The target is a type II toxin-antitoxin system HicA family toxin from Faecalicatena contorta.

Target sequence: MWYFFDILNSNKLTFDIICDIMCIKGIIMSTIEKRIKKFYRKPIPNDITFDDVETLAYYYGCIIKTGGKHGIKVAHVPSGTVIPIPRHGKNVEEAYIKQLKDLFDSIKEEQP

Starting minibinder sequence: SGEAFEKAFTEFIMFVIRALQNDDMIEKLRRDVQRYREKLGPNFFREIVRHIIRILRKYGGDREQFQKVIRILEAAL

A model of the two together, with the target as the first chain:
Amino acid sequence: MWYFFDILNSNKLTFDIICDIMCIKGIIMSTIEKRIKKFYRKPIPNDITFDDVETLAYYYGCIIKTGGKHGIKVAHVPSGTVIPIPRHGKNVEEAYIKQLKDLFDSIKEEQP
Amino acid sequence: SGEAFEKAFTEFIMFVIRALQNDDMIEKLRRDVQRYREKLGPNFFREIVRHIIRILRKYGGDREQFQKVIRILEAAL
Repeated sequence: MWYFFDILNSNKLTFDIICDIMCIKGIIMSTIEKRIKKFYRKPIPNDITFDDVETLAYYYGCIIKTGGKHGIKVAHVPSGTVIPIPRHGKNVEEAYIKQLKDLFDSIKEEQP
Repeated sequence: SGEAFEKAFTEFIMFVIRALQNDDMIEKLRRDVQRYREKLGPNFFREIVRHIIRILRKYGGDREQFQKVIRILEAAL
């Protein structure tokens, strides 16, 4: 009985933290939706970063493998597809964005 | 679609929340945290964890349960 009041007080403080964490979850999911929308804009944006590509790759069920000092590899294990993407700056070049779109579109079609 | 990704994200968030309330869940979080890092990707996972730690430090002060969870999350970065 003594600890019932302490549990309620602890739950109130934990409840505030739950609310803040759930807010972050909502904001972060909204950010993913915005990154997807930007990734598919026409004309292809010139400011798609490697971090954007990593987030979207994992979102669609791919993984990122390090390509050493020269870039990354986006791998889709179920299909065996691998897209090597060289790093020549912070942004991904348009030709690789086109390849990534083809991959992500094919994954979406497999999961109608 | 990203349904598996979104499910993993939601499960991770709820797992952290349960670990804040229950000592038994802390040990389960320690064992499972790397699985969520693998499902969400290291950069996205790091972003989530940094926000969670910031919140826990803001509200938790010196509470041992919160410090245990923070240490698990920091170790997974």

All structures and binding effects here are computational predictions, and none was measured experimentally.

The first mutant combines F5M and L40F and is predicted to bind more weakly than the starting design. F5, on the binder's first helix, lies against target I32, Y58 and Y59, whereas methionine keeps only Y59. Binder position 40 just grazes target Y58 with either side chain, so losing the ring at position 5 is the likelier cause.

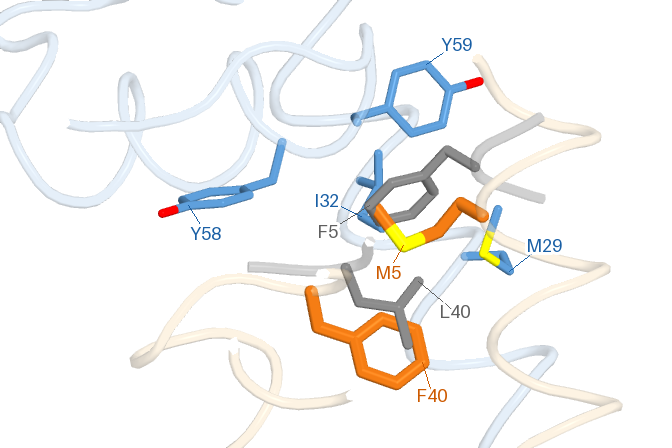
F5M and L40F near target M29, I32, Y58 and Y59, with old side chains gray, new ones orange and target residues blue. Each close-up shows one of several predicted models, with close polar atoms joined by dashes; the text goes by what most predictions agree on, which may be fewer bonds.

With E6M and G41S, predicted affinity falls. Binder E6 touches target M29 and hydrogen-bonds to target Y59; methionine lies against K25 and M29 but cannot replace that bond. Serine in the binder's loop at position 41 leans further onto target Y58. Either substitution could be responsible.

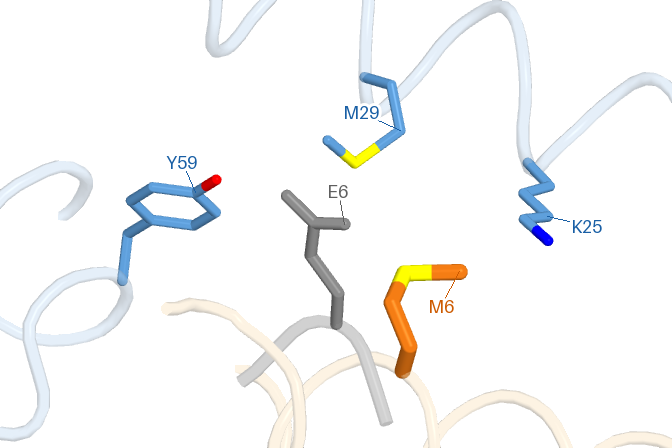
E6M beside target K25, M29 and Y59.

Together, F5L, L56M and Y59R come out behind in the prediction. Leucine, like methionine at position 5, loses target I32 and Y58. On the binder's third helix, arginine replaces the Y59 hydrogen bond to target D20 with salt bridges to D16 and D20, while position 56 stays marginal. The charge pairing looks suitable, but may not offset the loss at position 5.

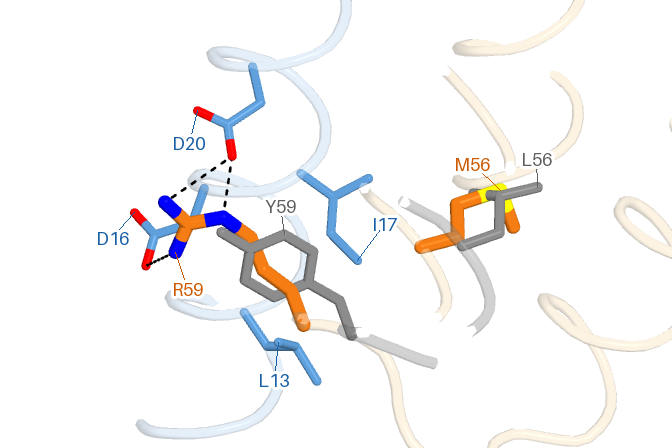
Y59R and L56M with target L13, D16, I17 and D20.

The combination of F5H, Y59N and R63W is predicted to be damaging. Histidine keeps the target's Y58 and Y59 but loses I32. The short asparagine retains target I17 while giving up L13 and D20, and binder position 63 moves from target L13 to K12. Contacts thin out at both ends of the interface, so the blame cannot be assigned.

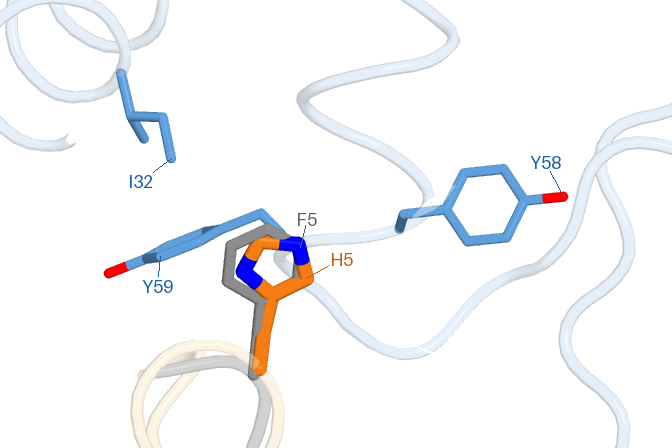
F5H among target I32, Y58 and Y59.

E47Q alone is predicted to bind more tightly and becomes the working design. On the binder's third helix, it gives up a salt bridge to target R35, and the glutamine only brushes target I28. Elsewhere, binder E6 turns from target Y59 to pair with K25, and binder K58 pairs with target D20. Removing a charge beside a hydrophobic surface may help, but the local contacts do not explain the gain.

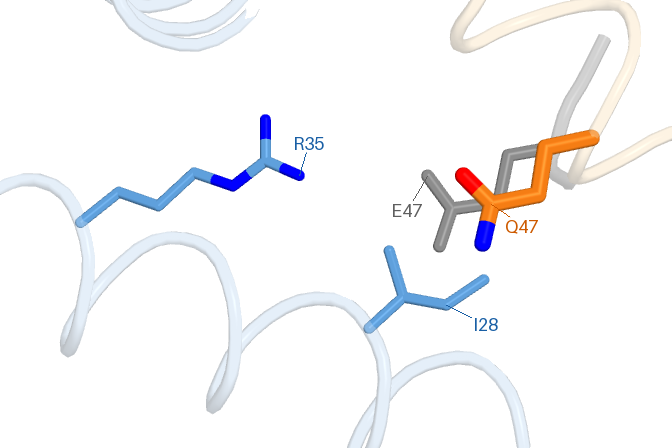
E47Q with target I28 and R35.

Adding G2P, F5H and K39L lowers predicted affinity. Proline fits against target Y59 and Y60, where glycine made little contact, and binder position 39 stays at the fringe near target Y58. Histidine again loses target I32, which makes it a suspect.

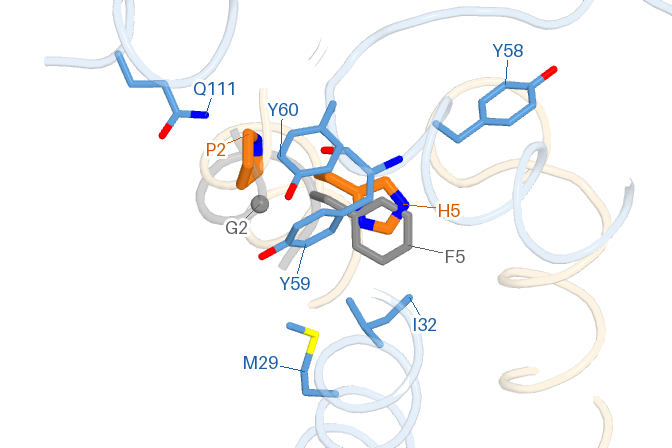
F5H and G2P near target I32, Y58, Y59 and Y60.

The mutant carrying H51Y and G61P is predicted to bind far more weakly. Tyrosine extends the binder's contact from target I24 to I28, and proline brings a binder loop against target L13. However, the salt bridges to target K25 and D20 both disappear. Proline may strain a loop that needs glycine's flexibility, though the pair does not isolate this.

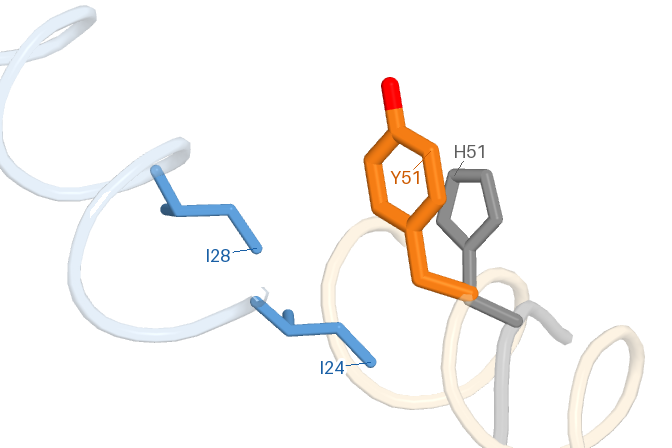
H51Y against target I24 and I28.

F5H by itself comes out behind in the prediction. The smaller, more polar ring still meets target Y58 and Y59 but misses I32, and binder E6 swings from target K25 back to Y59. Every replacement at position 5 loses I32, suggesting that phenylalanine's large hydrophobic ring is needed to span this patch.

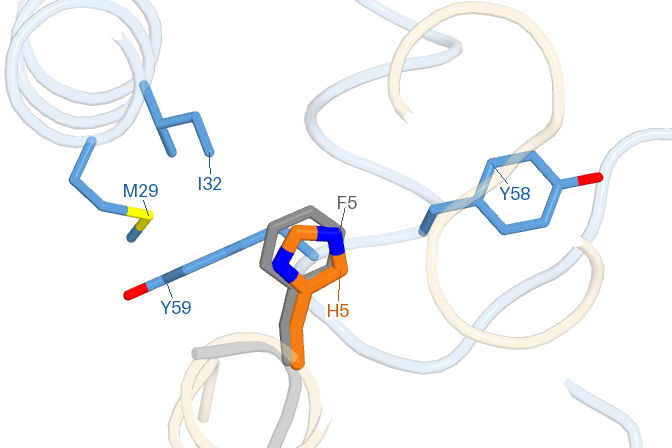
F5H with target M29, I32, Y58 and Y59.

Predicted affinity also falls with S1V. The binder's N-terminal serine hydrogen-bonds to target Q111, whereas valine rests against target Y60 and K108 and makes a backbone hydrogen bond to target Y59. The salt bridges to target K25 and D20 are lost too. A small polar residue may suit this chain end better.

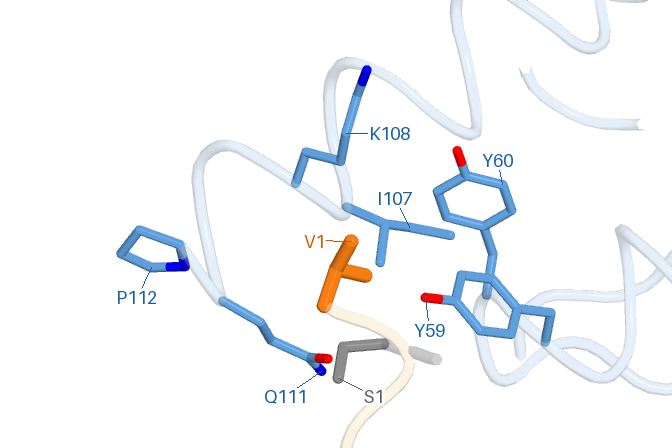
S1V near target Y59, Y60, K108 and Q111.

G2P, I13L and N43V together are predicted to be advantageous, and all three enter the working design. Proline again settles against target Y59 and Y60. Binder position 13 narrows its contacts from target I21, M22 and K25 to I21, and valine trades a hydrogen bond to target E54 for contact with T55. Better hydrophobic fit is plausible, but no substitution can take the credit alone. The gain comes despite losing the salt bridges to target K25 and D20, so these seem dispensable.

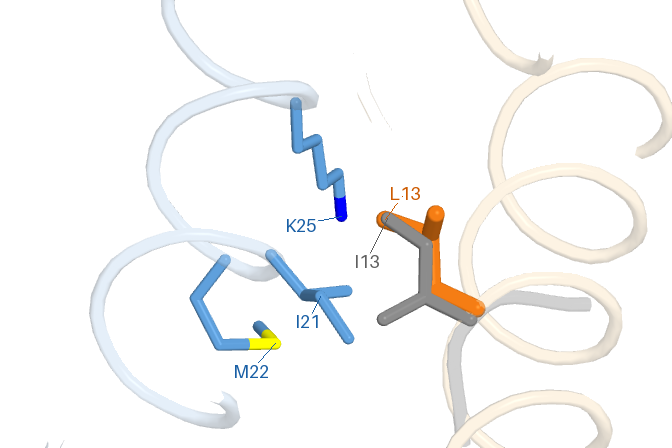
I13L beside target I21, M22 and K25.

With S1L and I48L, predicted affinity drops sharply. The binder's first residue loses a backbone hydrogen bond to target Y60 and is left skimming Q111. On the third helix, leucine keeps target I28 but loses I24. The result echoes S1V, although these modest contact changes hardly explain its size.

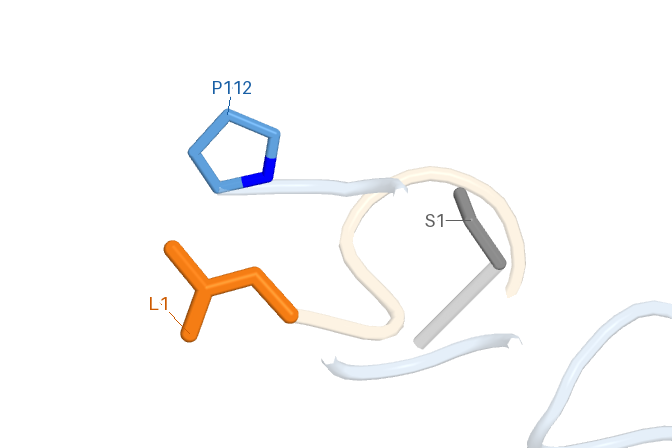
S1L near target P112, with the old binder overlaid on the new pose.

Predicted affinity rises with F9L and F44V, and both join the working design. Binder L9 keeps target K25 and I28 and exchanges I24 for M29. Binder V44 keeps target I28 and T55 but releases T31 and I32. Meanwhile binder L13 reaches target I24, and binder E6 regains its salt bridge to K25. Smaller side chains may let the helices seat more comfortably, though the two effects are not separated.

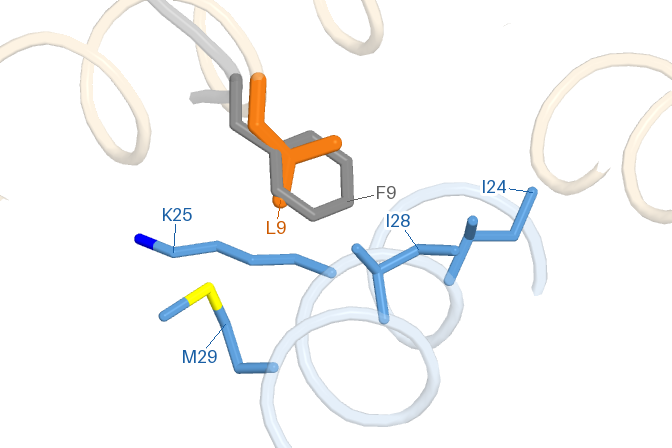
F9L with target I24, K25, I28 and M29.

I48A, H51Y and Y59K together are predicted to be tolerated, with essentially no change, and are not kept. Alanine largely withdraws from target I24 and I28, though binder I52 now reaches I24. Tyrosine covers target I24 and I27 as histidine did, and lysine forms salt bridges with target D16 and D20. H51Y is thus acceptable in this setting, which casts more suspicion on G61P in the earlier pair.

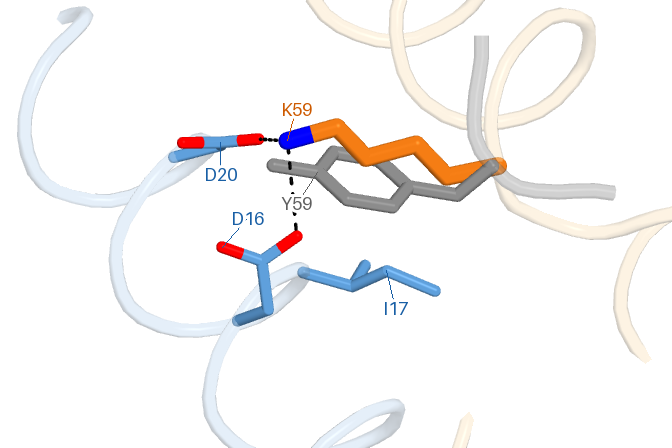
Y59K beside target D16, I17 and D20.

The pair T10Y and G41I comes out far behind in the prediction. Tyrosine lies across target M22 and K25 but gives up threonine's hydrogen bond to K25. Isoleucine presses against target T55, Y58 and Y59, while binder F5 loses Y58 and binder P42 and V43 lose contacts with target E54. The added bulk may push neighboring residues out of place.

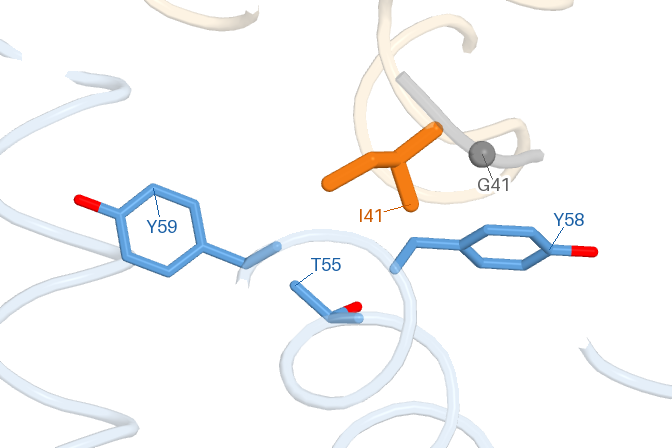
G41I against target T55, Y58 and Y59.

A mutant with L13K, Q21W and E38M is predicted to bind more weakly. Lysine hydrogen-bonds to the backbone of target M22, but loses I24 and brings a positive charge into a largely hydrophobic patch beside target K25, a plausible cost. Binder position 21 shifts from target L13 to T14, and position 38 remains peripheral.

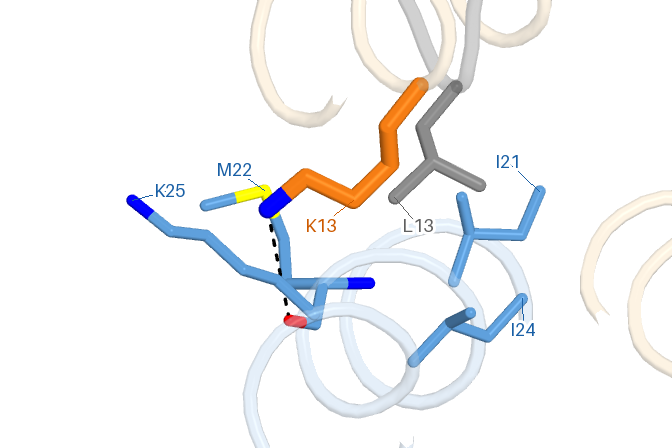
L13K among target I21, M22, I24 and K25.

Y59K alone leaves predicted affinity about the same, and the working design keeps its tyrosine. Lysine preserves contact with target D16 and I17 and forms salt bridges to D16 and D20, but the neighboring binder K58 loses its own bridge to D20. One charge pairing may simply be replacing another.

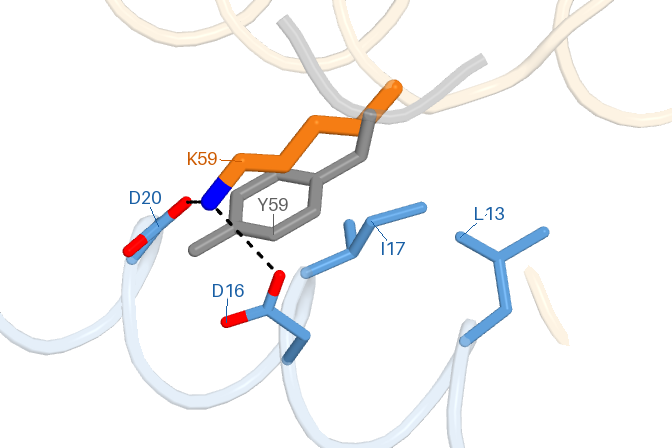
Y59K with target L13, D16, I17 and D20.

The best design overall carries G2P, F9L, I13L, N43V, F44V and E47Q. It is predicted to bind far more tightly than the starting design, with a confidently modelled interface.

Final sequence: SPEAFEKALTEFLMFVIRALQNDDMIEKLRRDVQRYREKLGPVVFRQIVRHIIRILRKYGGDREQFQKVIRILEAAL

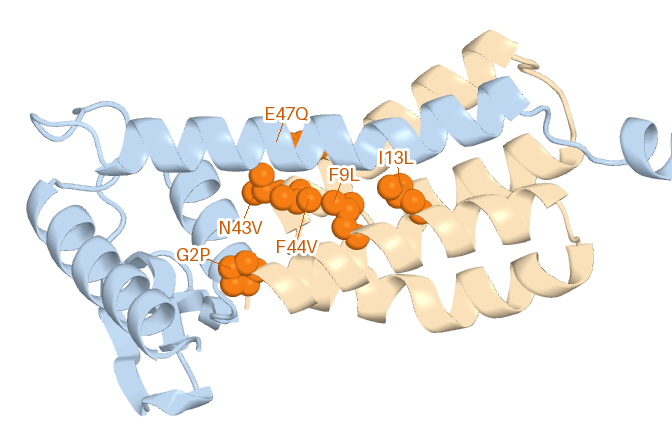
The final complex, with the target pale blue, the binder pale orange and side chains that differ from the start shown as orange spheres.

The predictions favor a binder whose first and third helices cover the target's hydrophobic surface from I17 to I32 and the nearby Y58 and Y59. Phenylalanine at binder position 5, spanning target I32, Y58 and Y59, is the clearest preference. Medium-sized aliphatic residues at binder positions 9, 13, 43 and 44, with proline at 2, complete the favored fit, although their support comes from combined substitutions. Binder I17, I48, H51 and I55 supply further contact along the same target surface.

At the edges, the predictions favor glutamine over glutamate at binder position 47, and accept tyrosine or lysine at 59, facing target D16 and D20. Binder E6 and T10 provide polar partners for target K25. Smaller or more polar residues at binder position 5 and hydrophobic ones at position 1 are best avoided. Less certainly, so are bulk at 10 and 41, charge at 13 and proline at 61. Extra contacts or salt bridges do not by themselves ensure tighter predicted binding.